Mutating a nanobody against a Streptomyces ANTAR domain protein

The surface covered by the starting nanobody was largely helical, with exposed methionines and a tyrosine beside a run of alternating positive and negative side chains. It belonged to an ANTAR domain-containing protein from an unclassified Streptomyces. None of these nanobodies was made or assayed, and every structure and effect on binding is a prediction.

Target sequence: MQPDACEPQSAPDATEASEAQAALETEIARLRDSMGARAGIDQAVGVILTMGRMTPAEAWDVLREVSMRTDVTVRQVARQLVEYARSGELPRPVRDELERQVMRRGPDGR

Starting nanobody: DVQLQESGGGLVQAGGSLRLSCAASGSLSDFDSAGWWRQAPGKEREFVARIESNGSIDLADSVKGRFTISIDSAENTLALQMNRLKPEDTAVYYCFAFDLNAYWGQGTQVTVSS

Residues are numbered sequentially along each chain, without an antibody numbering scheme. Each mutant was built from and compared with the parent sequence, meaning the best design up to that point.

The first mutant had methionine in place of Asn101, a CDR3 residue that only grazed the target's Thr50 and Met51. By the model, it was about as likely to bind as the parent sequence, and it was not kept. Methionine settled against Thr50, while the nanobody's Glu52 lost its salt bridge to the target's Arg95.

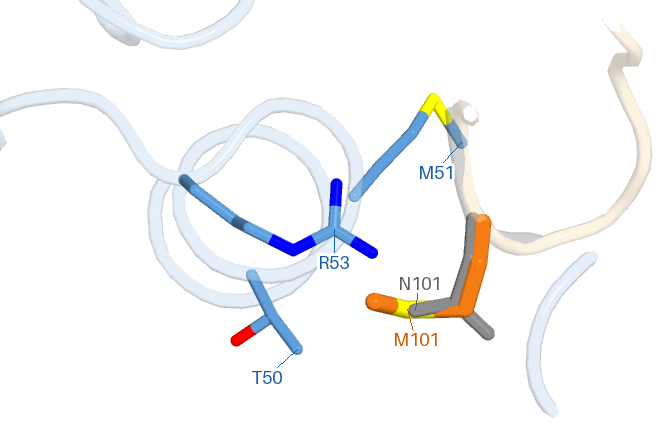
Methionine in place of Asn101 near the target's Thr50, Met51 and Arg53, with the old side chain gray, the new one orange and target residues blue. Throughout, dashed lines are the polar contacts of just the one model drawn; some don't hold up in repeat predictions, and the text doesn't count them.

Next came asparagine in place of Asp32 in CDR1, with tyrosine in place of Phe96 and methionine in place of Phe98 in CDR3. On the target, Asp32 had hydrogen-bonded to Tyr84, Phe96 had rested on Glu99 and Met103, and Phe98 had covered Met51, Leu98, Glu99, Val102 and Met103. The model judged this mutant less likely to bind. Tyr96 added a hydrogen bond to Glu99, but Asn32 lost the bond to Tyr84, and Met98 retained only Met51 and Glu99. Those losses may have outweighed the gain.

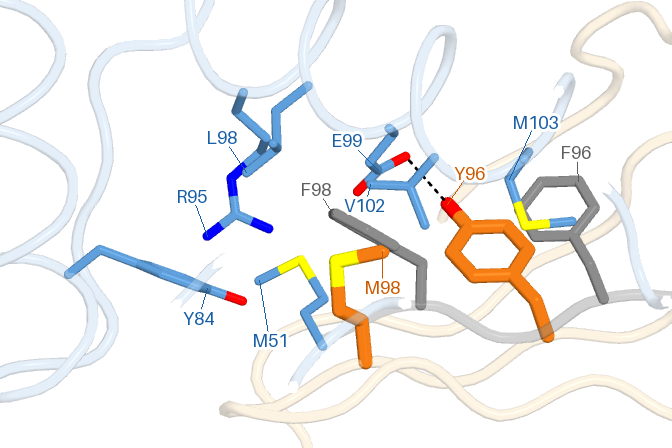
Methionine in place of Phe98 and tyrosine in place of Phe96, with the target's Met51, Glu99 and Met103.

Lysine in place of Arg50 was paired with threonine in place of Leu100. Arg50, in CDR2, had formed salt bridges to the target's Asp96 and Glu99 while lying near its positive Arg95; Leu100, in CDR3, had leaned on its Tyr84 and Ala85. This mutant was more likely to bind, by the model, and became the parent sequence. Lys50 kept the salt bridges without crowding Arg95, and Thr100 stayed against Tyr84. Reduced repulsion was a plausible cause, although neither mutation was tried alone.

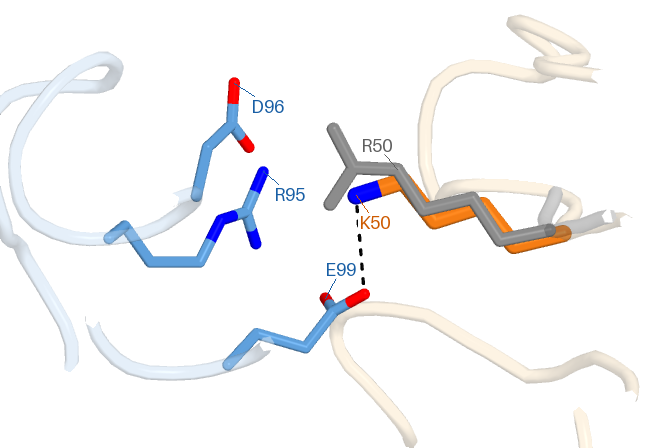
Lysine in place of Arg50, with the target's Arg95, Asp96 and Glu99.

Proline then went in place of Asp32 and tyrosine in place of Ser33, CDR1 residues that had hydrogen-bonded to the target's Tyr84 and Glu99, respectively. Predicted binding became far less likely, and the model could not place the nanobody reliably. Proline cannot reproduce aspartate's side-chain bond, and tyrosine may have been too large for serine's space.

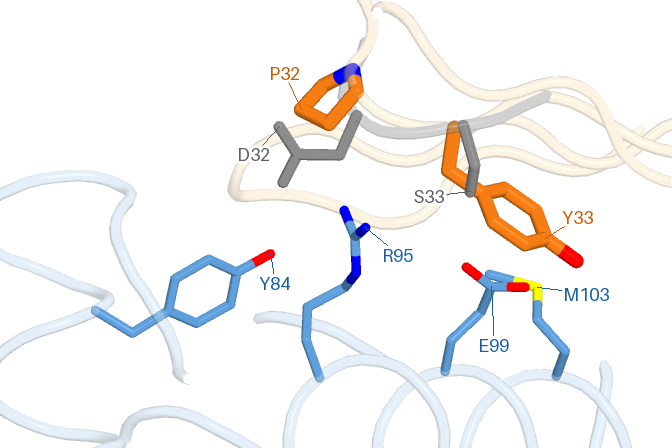
Tyrosine in place of Ser33 and proline in place of Asp32, overlaid on the parent's pose near the target's Tyr84 and Glu99.

Another mutant carried leucine in place of Phe98 and proline in place of Thr100. The ring had filled the target patch around Met51, Leu98 and Met103, and the threonine had touched the target's Tyr84. The model rated it far less likely to bind and found no dependable arrangement for the complex. A smaller side chain on the patch, a stiffened CDR3, or both could have been responsible.

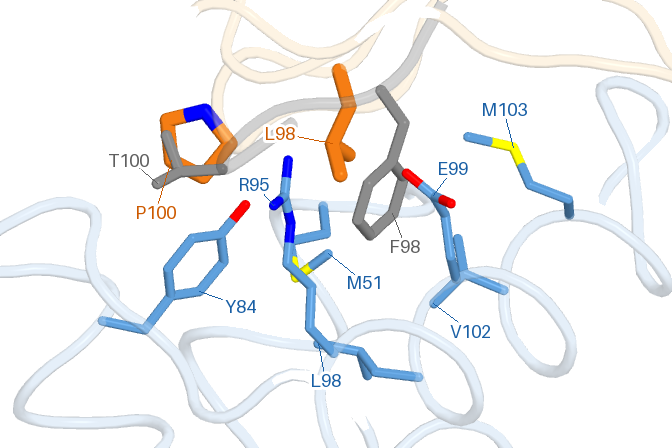
Leucine in place of Phe98 and proline in place of Thr100, with the target's Met51, Tyr84, Leu98 and Met103.

Glycine was tried in place of Asp99, a CDR3 residue that held the target's Tyr84 through a backbone hydrogen bond. Binding became more likely in the model, and glycine joined the parent sequence. The backbone bond survived, while the nanobody's Phe98 left the target's Arg95 and its Ala102 left the target's Met103. These contacts did not explain the gain; perhaps the loop benefited from extra flexibility or from shedding an unpaired charge.

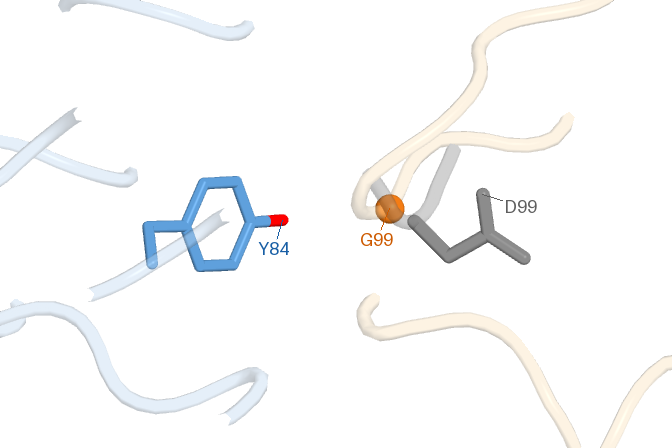
Glycine in place of Asp99, beside the target's Tyr84.

The next mutant put proline in place of both Ser33 and Glu52. Ser33 had bonded to the target's Glu99, while Glu52, in CDR2, had formed salt bridges to its Arg92 and Arg95 near the like-charged Asp96. By the model, this mutant was far less likely to bind. Pro33 merely rested on Glu99, Pro52 made no lasting contact, and the nanobody's Asp32 and Lys50 lost their bonds to Tyr84 and Asp96. The prolines had probably disturbed the surrounding polar network.

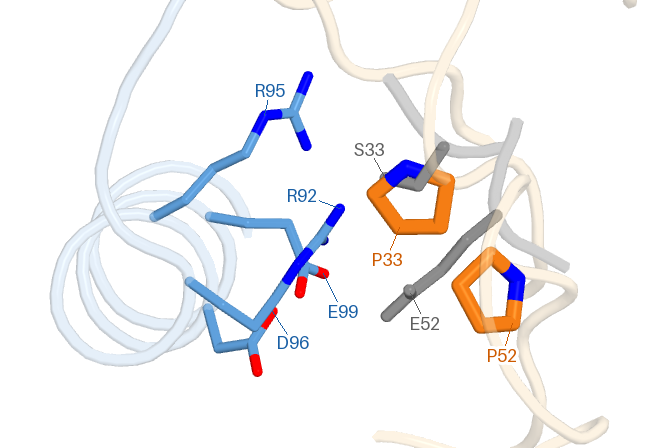
Proline in place of Glu52 and Ser33, with the target's Arg92, Arg95, Asp96 and Glu99.

Arginine in place of Glu52 came with tyrosine in place of Phe96 and leucine in place of Thr100. On the target, the old residues had engaged the Arg92 and Arg95 pair, Glu99 and Met103, and Tyr84, respectively. The model found this mutant more likely to bind, and all three mutations entered the parent sequence. Arg52 formed a salt bridge to Asp96 and lay against Arg92 despite their shared charge. Tyr96 added a hydrogen bond to Glu99, and the restored Leu100 reached Ala85 again, though the nanobody's Gly99 lost its bond to Tyr84. Any of the three could have contributed.

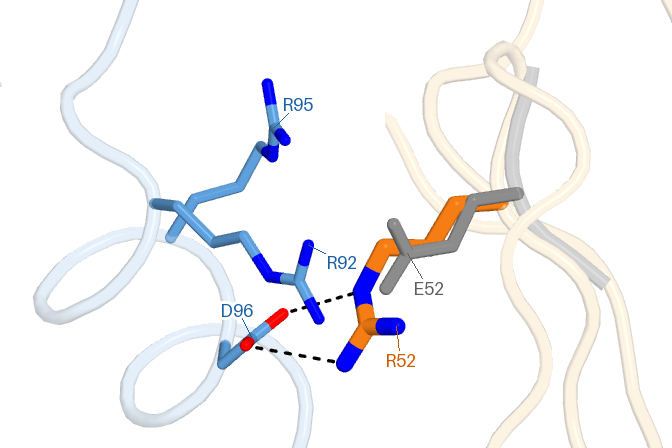
Arginine in place of Glu52, with the target's Arg92, Arg95 and Asp96.

Glutamate followed in place of Leu100, which had nestled against the target's Tyr84 and Ala85 and made a backbone hydrogen bond to Tyr84. The result was less likely to bind, by the model. Glu100 only skimmed the target's Met51 and Tyr84, suggesting that a negative charge suited this nonpolar spot poorly.

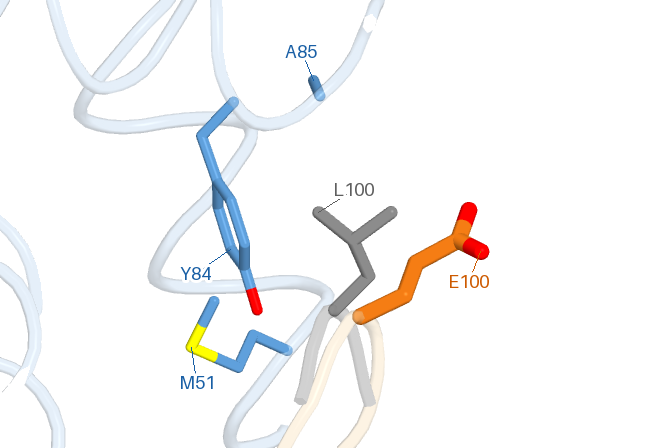
Glutamate in place of Leu100, near the target's Met51, Tyr84 and Ala85.

Asparagine in place of Arg52 was combined with tyrosine in place of Leu100. The arginine had engaged the target's Asp96 and Arg92, and the leucine its Tyr84 and Ala85. In the model, binding was less likely. Tyr100 preserved leucine's contacts and added hydrogen bonds to the target backbone at Tyr84 and Gly88, but Asn52 hardly reached the target. The missing salt bridge may have cost more than those bonds supplied.

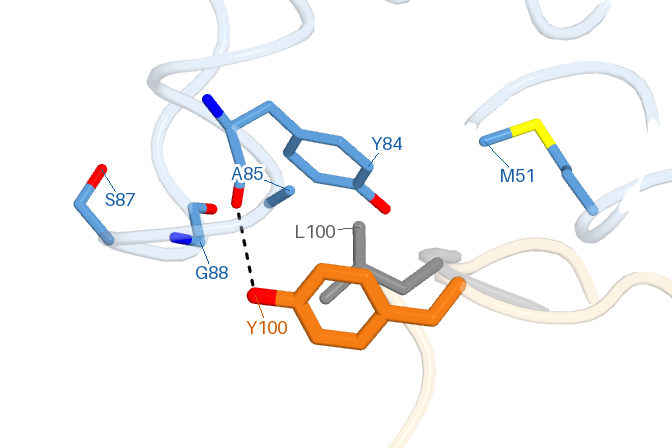
Tyrosine in place of Leu100, with the target's Tyr84, Ala85 and Gly88.

A further mutant had phenylalanine in place of Asp32 and isoleucine in place of Arg52. Asp32 had bonded to the target's Tyr84 and lain against its Arg95, while Arg52 had paired with its Asp96. The model made this mutant far less likely to bind. Phe32 kept only the Arg95 contact and Ile52 found no stable partner, presumably because neither could replace the lost polar bonds.

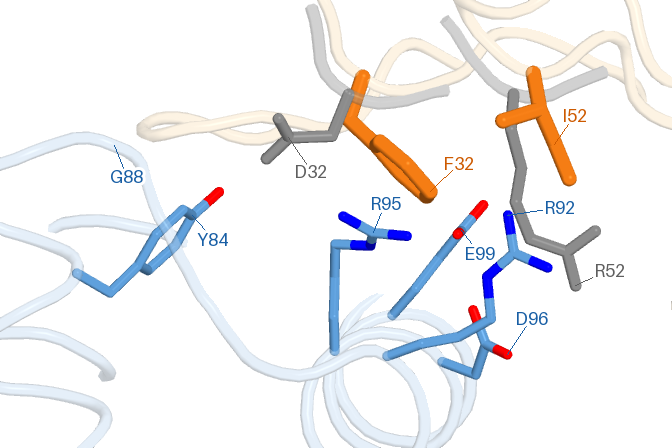
Phenylalanine in place of Asp32 and isoleucine in place of Arg52, with the target's Tyr84, Arg92, Arg95 and Asp96.

Methionine was then tried alone in place of Phe98, which at this stage covered the target's Met51, Leu98, Glu99 and Met103. The modelled likelihood of binding fell. Met98 reached the target's Val102 but lost Leu98, and the nanobody's Ala102 slipped off Met103. A flexible chain seemed to fill this patch less well than a flat, rigid ring.

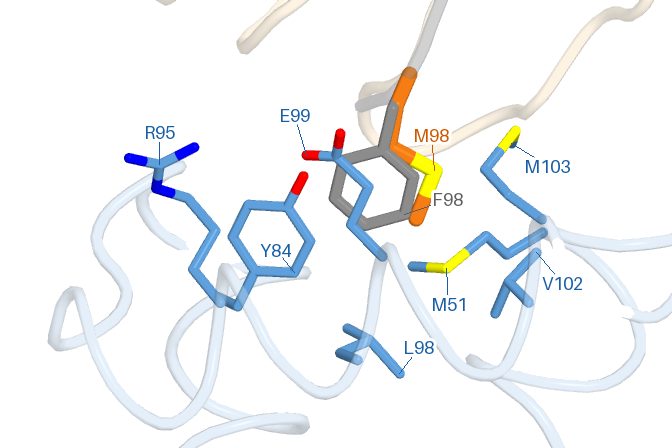
Methionine in place of Phe98, among the target's Met51, Leu98, Val102 and Met103.

Alanine in place of Ser56 in CDR2 accompanied arginine in place of Tyr103 in CDR3. The old residues had only brushed the target's Arg92 and Met103, respectively. This mutant was less likely to bind, according to the model. Ala56 lost touch, Arg103 sat loosely near the target's Met51, Arg53 and Met103, and the nanobody's Arg52 no longer lay against Arg92. Its Asp32, however, gained a salt bridge to the target's Arg95, so the contacts gave no clear explanation.

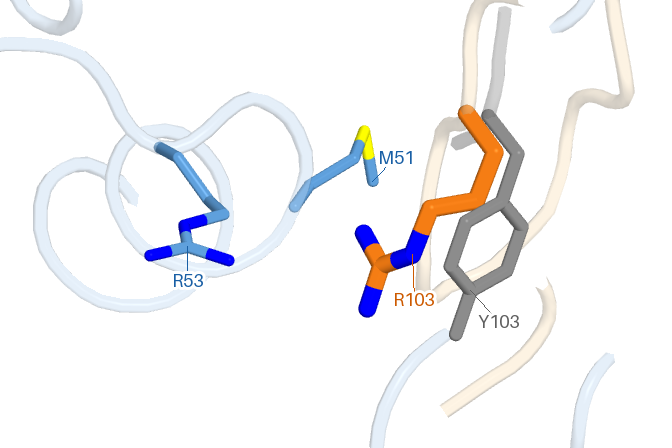
Arginine in place of Tyr103, near the target's Met51 and Arg53.

Aspartate went in place of Asn101, still in faint contact with the target's Thr50 and Met51. The predicted chance of binding was essentially unchanged, and the parent sequence stood. Asp101 approached the target's Arg53 without forming a salt bridge. As with methionine earlier, this peripheral position appeared to matter little.

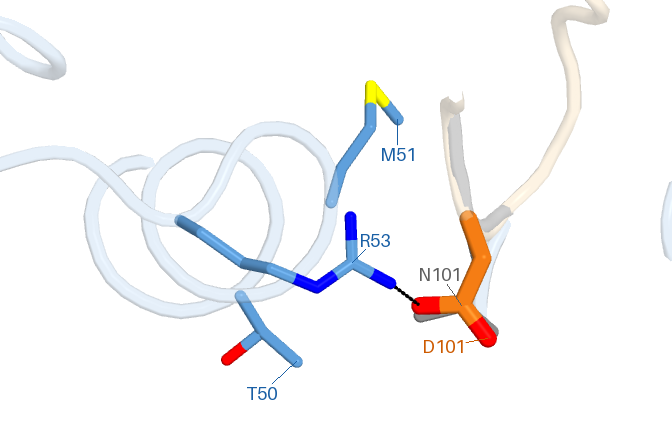
Aspartate in place of Asn101, near the target's Thr50, Met51 and Arg53.

The next mutant combined phenylalanine in place of Ser33, aspartate in place of Tyr96 and arginine in place of Gly99. Ser33 and Tyr96 had both hydrogen-bonded to the target's Glu99, while Gly99 had skirted its Met51 and Tyr84. Binding was far less likely by the model, which produced no trustworthy complex. The mutations removed both hydroxyls and probably set a negative charge beside the target's Glu99, though their separate effects were unknown.

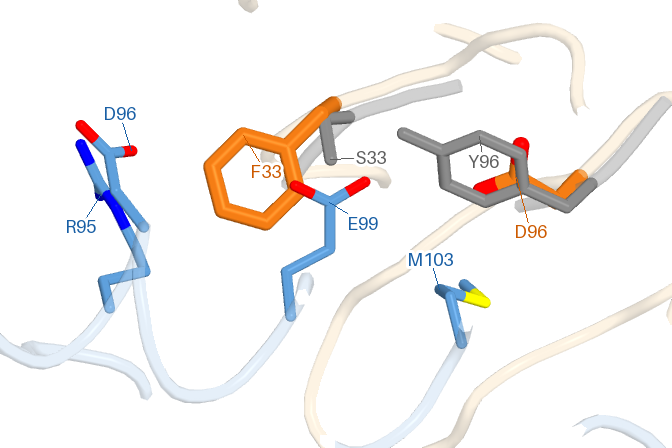
Aspartate in place of Tyr96 and phenylalanine in place of Ser33, with the target's Glu99 and Met103.

Proline in place of Arg52 was tried with arginine in place of Tyr96. The old side chains had bonded to the target's Asp96 and Glu99, respectively. The model scored this mutant as far less likely to bind. Pro52 stayed clear of the target, and Arg96 touched its Met103 without pairing with Glu99. The nanobody's framework residues Trp37 and Arg45 also lost contacts along target residues 104 to 106, suggesting that the disruption had spread.

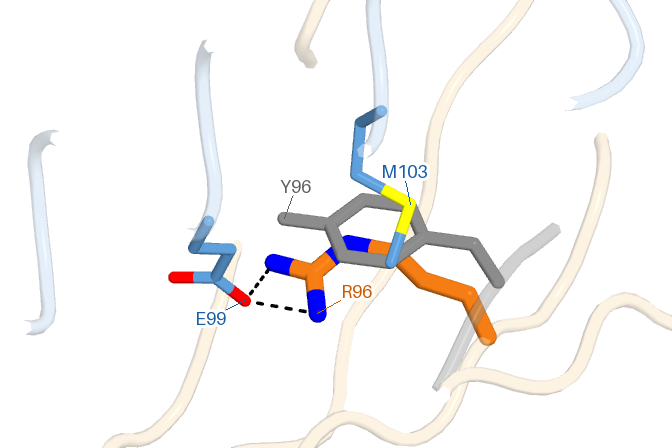
Arginine in place of Tyr96, with the target's Glu99 and Met103.

Arginine in place of Tyr96 appeared again, now with asparagine in place of Ser56 and phenylalanine in place of Gly99. Tyr96 had held the target's Glu99 and Met103; the other two had lightly touched its Arg92 and its Met51 and Tyr84. This mutant too was far less likely to bind in the model, and its position on the target was uncertain. Losing the tyrosine or crowding the glycine's site could each have contributed.

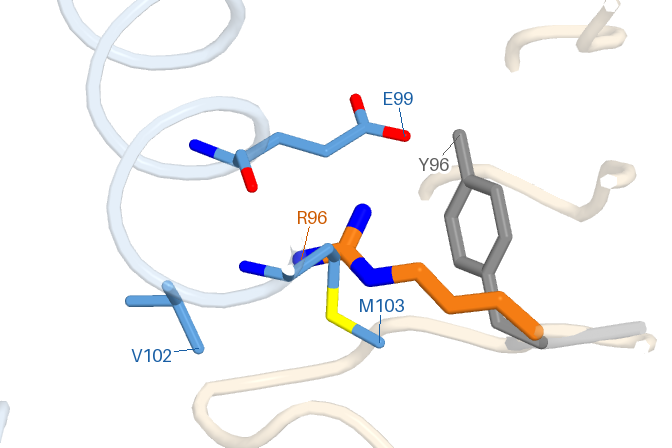
Arginine in place of Tyr96, overlaid on the parent's pose near the target's Glu99, Val102 and Met103.

Tryptophan in place of Asp32 was joined by tyrosine in place of both Arg52 and Phe98. On the target, these residues had supplied the hydrogen bond to Tyr84, a salt bridge to Asp96, and cover for Met51 and Leu98. The modelled likelihood of binding dropped sharply. Trp32 spread across the target's Tyr84, Leu90 and Arg95, and Tyr52 lay on Arg92, but both polar bonds vanished. Tyr98 bonded to the Arg95 backbone and abandoned Met51 and Leu98. Added aromatic bulk apparently could not repay those losses.

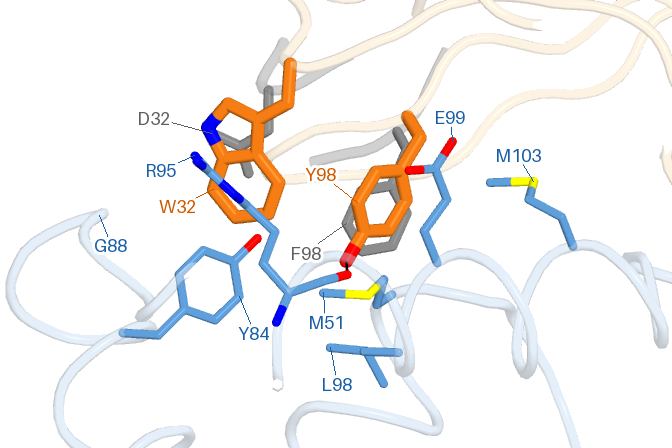
Tyrosine in place of Phe98 and tryptophan in place of Asp32, with the target's Met51, Tyr84, Arg95 and Leu98.

Aspartate was put in place of Ser56, at the fringe of the target's Arg92. By the model, the mutant was neither more nor less likely to bind, and it was not adopted. Asp56 formed a salt bridge to Arg92, but such a pair at the rim may gain little over contact with water.

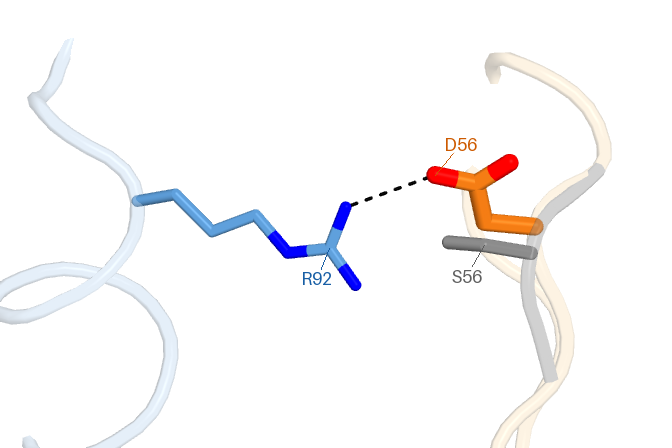
Aspartate in place of Ser56, beside the target's Arg92.

The best design overall carried lysine in place of Arg50, arginine in place of Glu52, tyrosine in place of Phe96 and glycine in place of Asp99, with position 100 back at leucine. By the model, it was far more likely to bind than the starting nanobody, and its interface was predicted with confidence.

Final nanobody: DVQLQESGGGLVQAGGSLRLSCAASGSLSDFDSAGWWRQAPGKEREFVAKIRSNGSIDLADSVKGRFTISIDSAENTLALQMNRLKPEDTAVYYCYAFGLNAYWGQGTQVTVSS

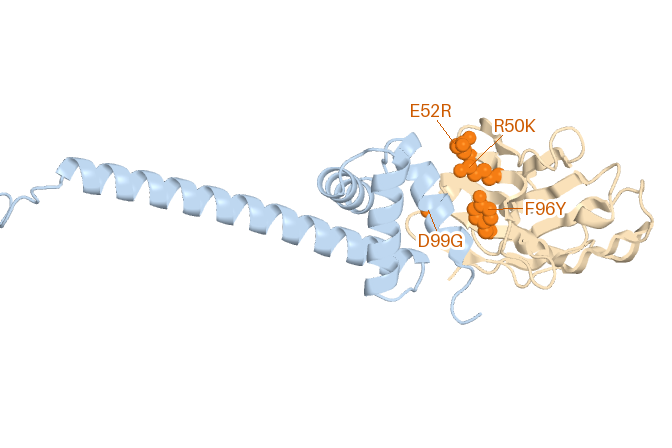
The whole final complex, with the target pale blue, the nanobody pale orange and side chains that differ from the start as orange spheres.

The predictions favored a nanobody with a nonpolar core and well-placed polar partners around it. Phe98 suited the target's Met51, Leu98 and Met103, and Leu100 suited its Tyr84 and Ala85. The nanobody's Trp37, Ala102 and Trp104, never mutated, also surrounded Met103. The target's acidic Asp96 and Glu99 were best met by positive Lys50 and Arg52 and the hydroxyls of Ser33 and Tyr96, although these were only ever changed in combinations. Asp32 provided a hydrogen bond to the target's Tyr84, and glycine was preferred to aspartate at nanobody position 99.

The predictions argued against methionine at nanobody position 98 and glutamate at 100. Combinations that put proline into the binding loops, or bulky rings at 32 or 33, consistently fared much worse. An added contact at peripheral position 56 or 101 brought no predicted benefit, so preserving the core and its polar bonds appeared to matter more than extending the rim.